Interviewer: The target is a bacterial WbqC family protein: MKKIAISQSNYIPWKGYFDLINSVDVFVLYDSAQYTKNDWRNRNLLMSKRGKQWLSIPVHHSTSLQIKQIQTADNIWWKKHWKTIEQLYCKAKFFELYRQPLCDLYHSLETEMSLSKINYKFILFVNKVLGIETEICFDDTFEHGSGQSEKLLAICQQLQATTYVSAPAAKSYLNESIFEEKNIHVSWFEYMSYPEYDQLGYQFEHTVSILDLLFNEGPRAKYYMMTFK

The starting nanobody, numbered sequentially, is: QVQLQESGGGLVQPGGSLRLSCAASGSDFIIDSMGWYRQAPGKQREQVATINPFGMIKYADSVKGRFTISRDNAKNTVYLQMNSLKPEDTAVYYCNAEHTDYDDDTENSWGQGTQVTVSS

The two are predicted to dock like this:
């Protein structure tokens, strides 16, 4: 039995993204998909006393480019992001546990221009912190089918998947029948009923970066997620 | 500015069904959370159902099992399938979108509302 999920990379994604990763054996970053301006590829939300605040990597972009082709627009964005993170989370109970290793990761990205590789490095860091053992790979190492669902099916077949775990957003376009014809079960991931934690005393927000959970709960972060217990 | 266009309200008998839809339009905004709220005469507006861009859903207890929210991110459209309608579901239903432009704070936009009336 081998479970696969396929999703575009996101910058420091929310906890649900990592639950999807932890629910499968292989997670494929689908960065051959077309880049969409101003979504979660290059940005995510953090908490502040004024509510949710965007943290956005400056990129050179065009709607004709794939996510894997997107490059950062400058090499100093990491300093601004790190300074913002320190300002927002310096009083979080577990910020000091992650301060130095996360600062080192941000600094190391000064020479990395690829948005896709930046996202990959943060995903690997968070996986290590959470104890997630899922294999992460890129979609461009596989042959694609023609068609939206057929491309996903082809990847699943090459990985010898028995189950394709799909995020619920794909319900509007995924053709389940072609998976069933190939004896691949489609399983729909569900994000309902996350517990709340003390989020620096603010009115709670679920859809913020995983960093918010890590800084506030530290080693206990996994108990606020769906797939660890 | 984000503009919300609602449709699908109307009069229905108890036990009937309606499907609401709401399309968001505008330039240079990202739509985060979308959802439906309702307001009966003399009552405060209450949340009915919300869905984030990743598919996380929250329902009011009073509609669980009867209403289904869904979202098409490519069309910036949210749908509310309302089954097994009861007279207490009678209200004006408002679409809401939480959105940000590239440089600014998170804002909420509201539709004009669509009347749902459940009576025999």
């Amino acid at each position: 039995m081998k479970k696969i999920a396929i999703s575009q990379s996101n910058y420091i994604p929310w906890k649900g993204y990592f639950d999807l990763i932890n629910s499968v054996d292989v997670f494929v970053l689908y960065d051959s998909a077309q880049y969409t301006k101003n979504d979660w590829r290059n940005r995510n939300l953090l908490m502040s006393k004024r509510g949710k605040q965007w943290l956005s990597i400056p990129v050179h972009h065009s709607t004709s480019l794939q996510i894997k082709q997107i490059q950062t627009a400058d090499n100093i964005w990491w300093k601004k992001h790190w300074k913002t993170i320190e300002q927002l989370y310096c009083k979080a109970k577990f910020f000091e546990l992650y301060r130095q290793p996360l600062c080192d990761l941000y600094h190391s990205l000064e020479t990395e221009m690829s948005l896709s590789k930046i996202n990959y490095k943060f995903i690997l860091f968070v996986n290590k912190v959470l104890g997630i053992e899922t294999e992460i790979c890129f979609d461009d190492t596989f042959e694609h089918g023609s068609g939206q669902s057929e491309k996903l099916l082809a990847i699943c077949q090459q990985l010898q998947a028995t189950t394709y775990v799909s995020a619920p957003a794909a319900k509007s376009y995924l053709n389940e029948s072609i998976f069933e014809e190939k004896n691949i079960h489609v399983s729909w991931f569900e994000y309902m009923s996350y517990p709340e934690y003390d989020q620096l005393g603010y009115q709670f927000e679920h859809t913020v970066s995983i960093l918010d959970l890590l800084f506030n709960e530290g080693p206990r972060a996994k108990y606020y997620m769906m797939t660890f217990k | 500015q984000v503009q919300l266009q609602e449709s699908g309200g109307g009069l229905v008998q108890p036990g009937g069904s309606l499907r609401l839809s709401c399309a968001a339009s505008g330039s240079d905004f990202i739509i985060d959370s979308m959802g439906w709220y309702r307001q009966a005469p003399g009552k405060q507006r209450e949340q009915v159902a919300t869905i984030n861009p990743f598919g996380m859903i929250k329902y009011a207890d009073s509609v669980k099992g009867r209403f289904t929210i869904s979202r098409d991110n490519a069309k910036n459209t949210v749908y509310l399938q309302m089954n097994s309608l009861k007279p207490e579901d009678t209200a004006v239903y408002y679409c809401n979108a939480e959105h940000t432009d590239y440089d600014d704070d998170t804002e909420n936009s509201w539709g004009q509302g669509t009347q749902v009336t459940v009576s025999s």

Designer: All structures and outcomes here are computed, and none has been confirmed by experiment.

Interviewer: The binder's Met56, in CDR2, rests against the target's Trp14, Tyr191, Tyr194 and His206. Does M56A gain or lose affinity?

Designer: It is predicted to lose affinity, and no reliable pose emerges. Alanine is probably too short to fill that aromatic pocket. The starting design remains the incumbent.

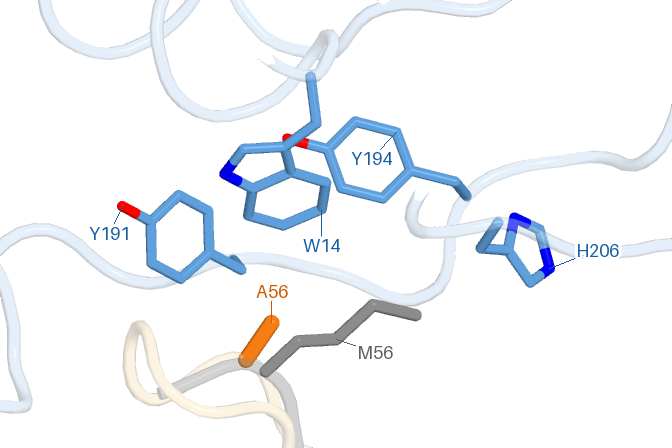
M56A beside the target's Trp14, Tyr191, Tyr194 and His206, with the old side chain gray, the new one orange and target residues blue. In every panel, a dashed line is a polar contact in that particular model; some don't hold up in repeat predictions, and the text doesn't count them.

Interviewer: Nearby, the binder's Phe54 lies against the target's Trp14, Trp40 and Thr207. Is F54V worth making?

Designer: Probably not; binding is predicted to fall sharply, with no dependable placement. Valine presumably cannot replace a broad ring against two tryptophans.

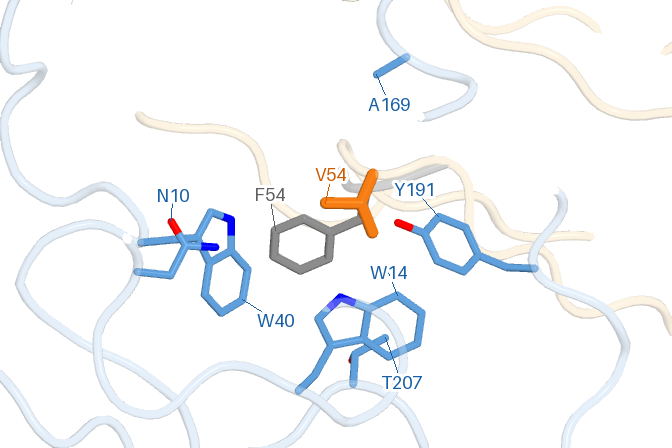
F54V with the target's Trp14, Trp40 and Thr207.

Interviewer: In CDR1, Asp32 only grazes the target's Leu45. Can D32I be regarded as beneficial?

Designer: Yes, the prediction improves. Ile32 nestles against the target's Leu45 and Trp54, although the binder's Ile30 loses its packing with Arg43. This greasy patch likely suits a hydrocarbon better than a charge. The mutant becomes the incumbent.

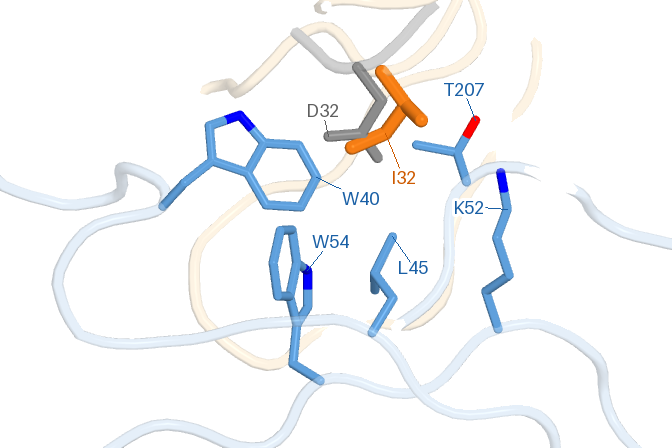
D32I with the target's Leu45 and Trp54.

Interviewer: In CDR2, Asn52 hydrogen-bonds to the target's Thr207, while Pro53 and Phe54 both touch its Trp40 and Thr207. How does affinity respond to N52V+P53W+F54I?

Designer: Predicted affinity falls steeply, and the pose is uncertain. Losing the Phe54 ring could suffice, but valine also cannot make the hydrogen bond, and tryptophan may crowd the loop.

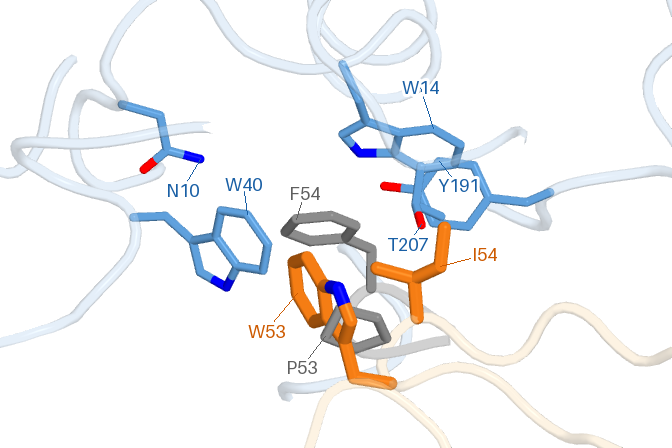
The F54I and P53W changes with the target's Trp14, Trp40 and Thr207.

Interviewer: P53Y+F54V+M56W replaces the CDR2 residues facing the target's Trp40, Trp14 and aromatic pocket. Better or worse than the incumbent?

Designer: Much worse in the model, without a credible pose. F54V was already damaging alone, and the neighboring new rings do not rescue it.

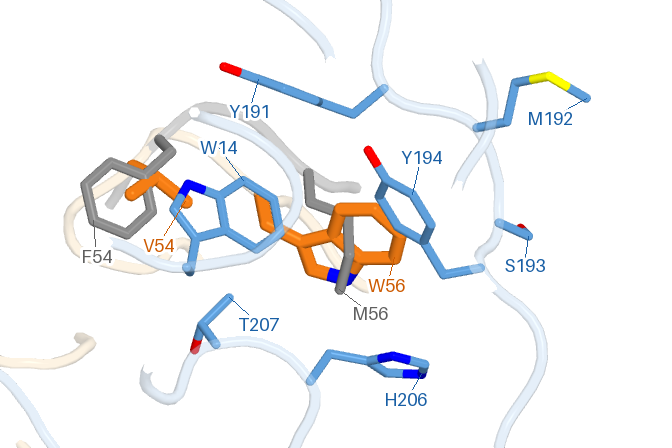
M56W and F54V with the target's Trp14, Tyr191, Tyr194 and His206.

Interviewer: Would F54L, putting leucine where the ring meets the target's Trp14 and Trp40, mature affinity?

Designer: No, it greatly erodes predicted affinity, and the binder finds no convincing position. Leucine is hydrophobic and fairly large, so the flat aromatic shape seems to matter.

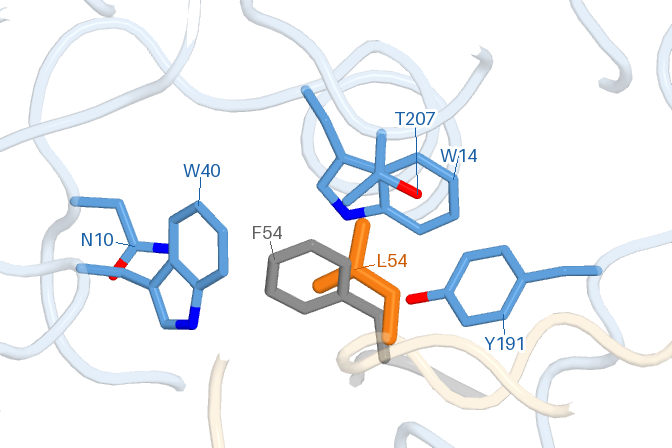
F54L laid onto the earlier design's pose, with the target's Trp14, Trp40 and Thr207.

Interviewer: Pro53 touches the target's Trp40 and Thr207. In CDR3, Glu98 and Asp105 form salt bridges with its Lys52 and Arg50, and Tyr102 leans on its Asn38. Does P53G+E98P+Y102K+D105S gain or lose?

Designer: It loses heavily in the prediction, leaving no trustworthy pose. Removing two acids and adding a lysine plausibly disfavors a positively charged surface, though the glycine and proline could also disturb the loops.

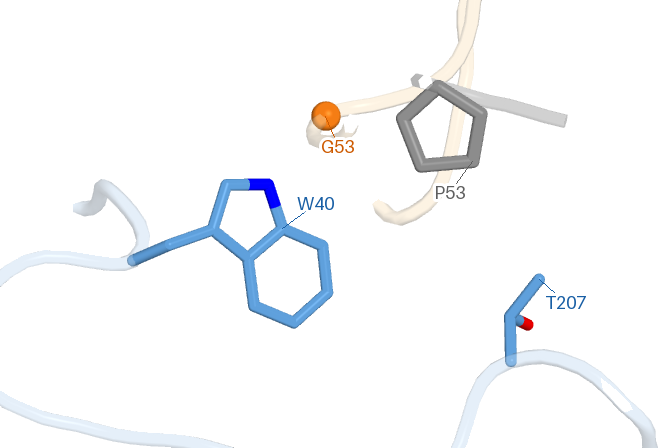
The P53G change with the target's Trp40 and Thr207.

Interviewer: Is Y102D worth trying, giving up the ring against the target's Asn38?

Designer: Probably, yes; a gain in binding is predicted. Asp102 hydrogen-bonds to Asn38 and makes a backbone hydrogen bond with the target's Arg43. A small acid seems to fit this polar spot better. This is the new incumbent.

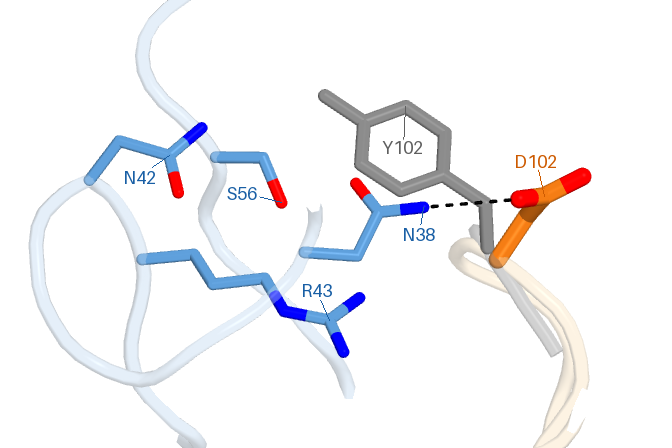
Y102D with the target's Asn38 and Arg43.

Interviewer: Ile32 now brushes the target's Leu45, Lys52, Trp54 and Thr207. Ser33 skims Thr207, and Asn52 hydrogen-bonds to it. Is I32V+S33V+N52S beneficial?

Designer: No, it is computed to be very detrimental. Val32 moves onto the target's Trp40, Val33 hardly reaches Lys52, and Ser52 loses the hydrogen bond. The binder's Pro53 and Phe54 also leave Thr207. Shorter side chains may loosen the fit, despite a new salt bridge from Asp102 to the target's Lys37.

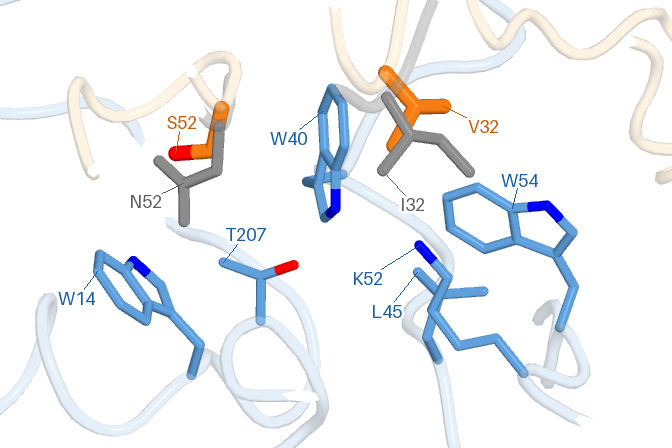
I32V and N52S with the target's Trp40, Leu45, Trp54 and Thr207.

Interviewer: Met56 occupies the aromatic pocket, Thr100 touches and hydrogen-bonds to the target's Trp54, and Thr106 has no lasting partner. What does M56L+T100S+T106I do to affinity?

Designer: Predicted affinity rises, and all three carry forward. Leu56 and Ser100 preserve their predecessors' contacts, while Ile106 settles against the target's Lys52 and Trp54. The binder's Ile30 also reaches Trp54, and Asp101 takes over the backbone bond with Arg43. Fuller coverage of Trp54 may explain the gain, but no change is isolated.

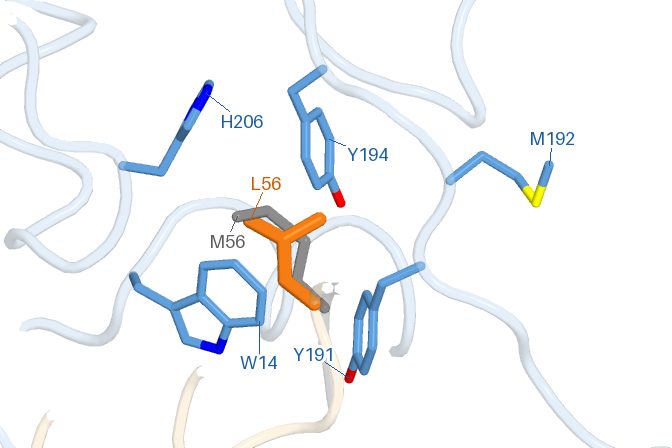
The M56L change with the target's Trp14, Tyr191, Tyr194 and His206.

Interviewer: Pro53 sits on the target's Trp40, Glu98 pairs with Lys52, Asp102 engages Lys37 and Asn38, and Ile106 covers Lys52 and Trp54. Does P53S+E98D+D102V+I106R leave binding better or worse?

Designer: Far worse, as modelled. Asp98 keeps its salt bridge, but Val102 forfeits the one with Lys37, and Ser53 scarcely meets Trp40. Arg106 leaves Trp54 and, though bonded to the backbone of Lys52, brings like charges together. The added positive charge is a plausible culprit.

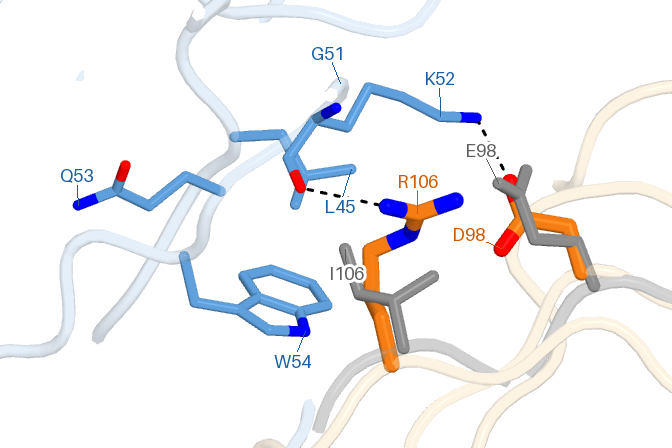
I106R and E98D with the target's Lys52 and Trp54.

Interviewer: Ile30 contacts the target's Asn38, Asp39 and Trp54, and Pro53 its Trp40. The binder's Ile57 and His99 have no consistent partners. Would I30L+P53S+I57P+H99Y mature affinity?

Designer: Yes, it matures predicted affinity and becomes the incumbent. Leu30 trades Asn38 for Trp40, and Ser53 both touches and hydrogen-bonds to Trp40. Pro57 just grazes the target's Tyr191, and Tyr99 remains unengaged. A better hold on Trp40 is a likely reason, although serine made no such bond in the previous mutant, so its surroundings appear to matter.

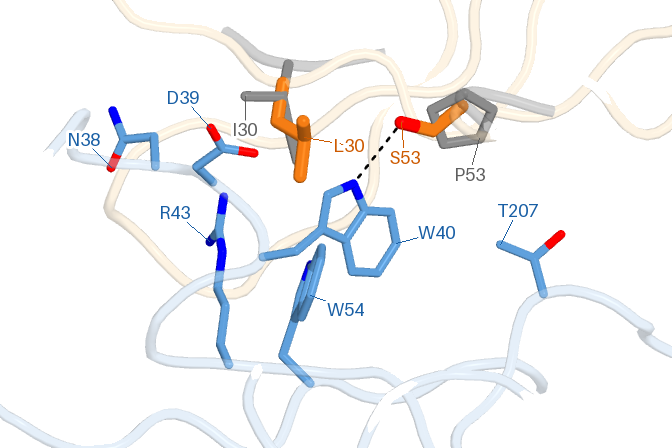
I30L and P53S with the target's Asp39, Trp40 and Trp54.

Interviewer: Leu56 fills the pocket, and Asp102 now only skims the target's Lys37 and Asn38. Asp104 forms a salt bridge with its Arg43, touches Trp54 and hydrogen-bonds to Ser56. Does L56V+D102N+D104E gain or lose affinity?

Designer: A loss is expected. Val56 misses Tyr191, Glu104 keeps only a faint touch on Trp54, and the binder's Ser53 lets go of Trp40. Asn102 gains a backbone bond with Arg43, apparently too little to compensate. Side-chain length may matter at both 56 and 104.

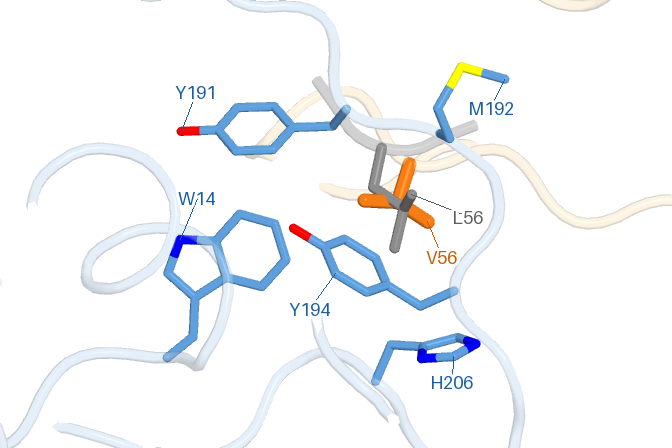
The L56V change with the target's Trp14, Tyr191, Tyr194 and His206.

Interviewer: Leu30 meets the target's Asp39, Trp40 and Trp54, Phe54 its Trp14 and Trp40, and Ile106 its Lys52 and Trp54. Gly55 lightly touches Tyr191. Is L30Y+F54Y+G55I+I106Y worth it?

Designer: Probably not; a large drop in binding is predicted. Tyr30 and Tyr54 hydrogen-bond to Trp40, Ile55 reaches the target's Pro168 and Ala169, and Tyr106 adds Leu45. Yet the binder loses its Asp28 bond to Asn38, its Asn52 bond to Thr207 and its Ile32 packing on Leu45. The extra bulk may displace established contacts.

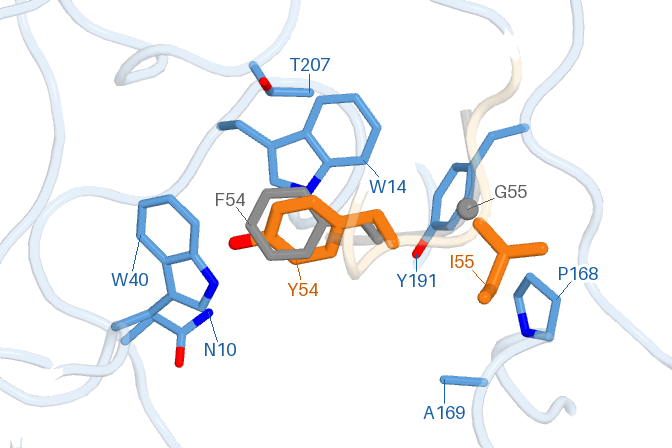
F54Y and G55I with the target's Trp14, Trp40, Pro168 and Ala169.

Interviewer: Can L56I be regarded as beneficial, given that leucine touches the target's Trp14, Tyr191, Tyr194 and His206?

Designer: No, it is predicted to be detrimental. Isoleucine retains those partners, so the pocket contacts do not explain it. However, Ser53 again loses Trp40, as in the Val56 mutant. Branching next to the backbone may shift CDR2.

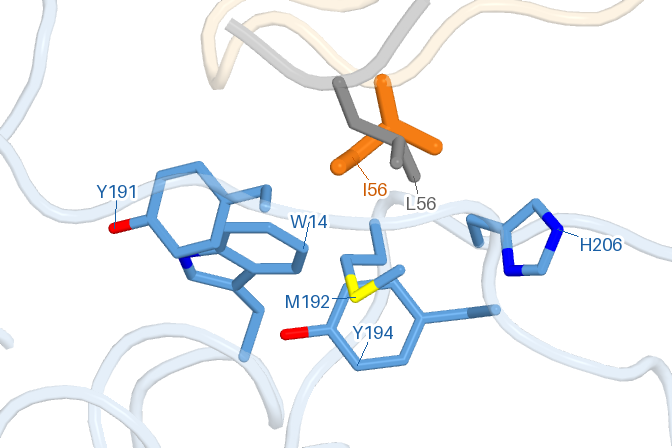
L56I with the target's Trp14, Tyr191, Tyr194 and His206.

Interviewer: Glu98 and Asp104 pair with the target's Lys52 and Arg43, and Ile106 lies on Lys52 and Trp54. How does E98Y+D104I+I106Y affect affinity?

Designer: Predicted affinity plunges, and no pose is reliable. Hydrophobic replacements probably cannot make up for the two salt bridges.

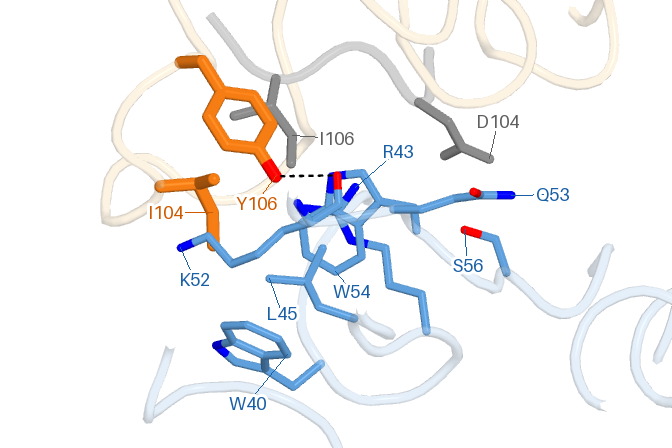
I106Y and D104I with the target's Arg43, Lys52, Trp54 and Ser56.

Interviewer: Which design is best overall?

Designer: The one carrying I30L+D32I+P53S+M56L+I57P+H99Y+T100S+Y102D+T106I. It has a confidently modelled interface and is predicted to bind far better than the start.

Its sequence is: QVQLQESGGGLVQPGGSLRLSCAASGSDFLIISMGWYRQAPGKQREQVATINSFGLPKYADSVKGRFTISRDNAKNTVYLQMNSLKPEDTAVYYCNAEYSDDDDDIENSWGQGTQVTVSS

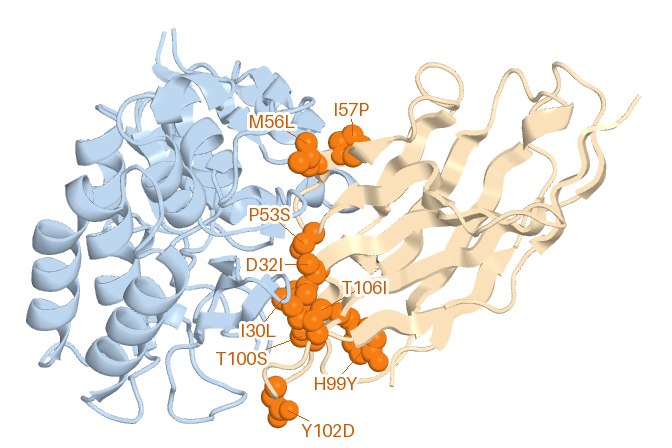
The final complex, with the target pale blue, the binder pale orange and side chains differing from the start as orange spheres.

Interviewer: What does this target want from a binder?

Designer: The predictions favor covering its aromatic residues and pairing with its positive charges. In CDR2, that means Phe54 against the target's Trp14 and Trp40, Leu56 in the aromatic pocket, and Asn52 and Ser53 hydrogen-bonding to Thr207 and Trp40. The target's Trp54 suits aliphatic side chains at binder positions 30, 32 and 106, with a small hydroxyl-bearing one at 100. In CDR3, Glu98 and Asp104 match the target's Lys52 and Arg43, and aspartate is preferred over tyrosine at 102.

They disfavor aliphatic replacements for Phe54, and tiny or beta-branched residues at 56. On weaker evidence, from combined changes, they also argue against stripping acids from CDR3, adding positive charge there, or enlarging several contact residues at once.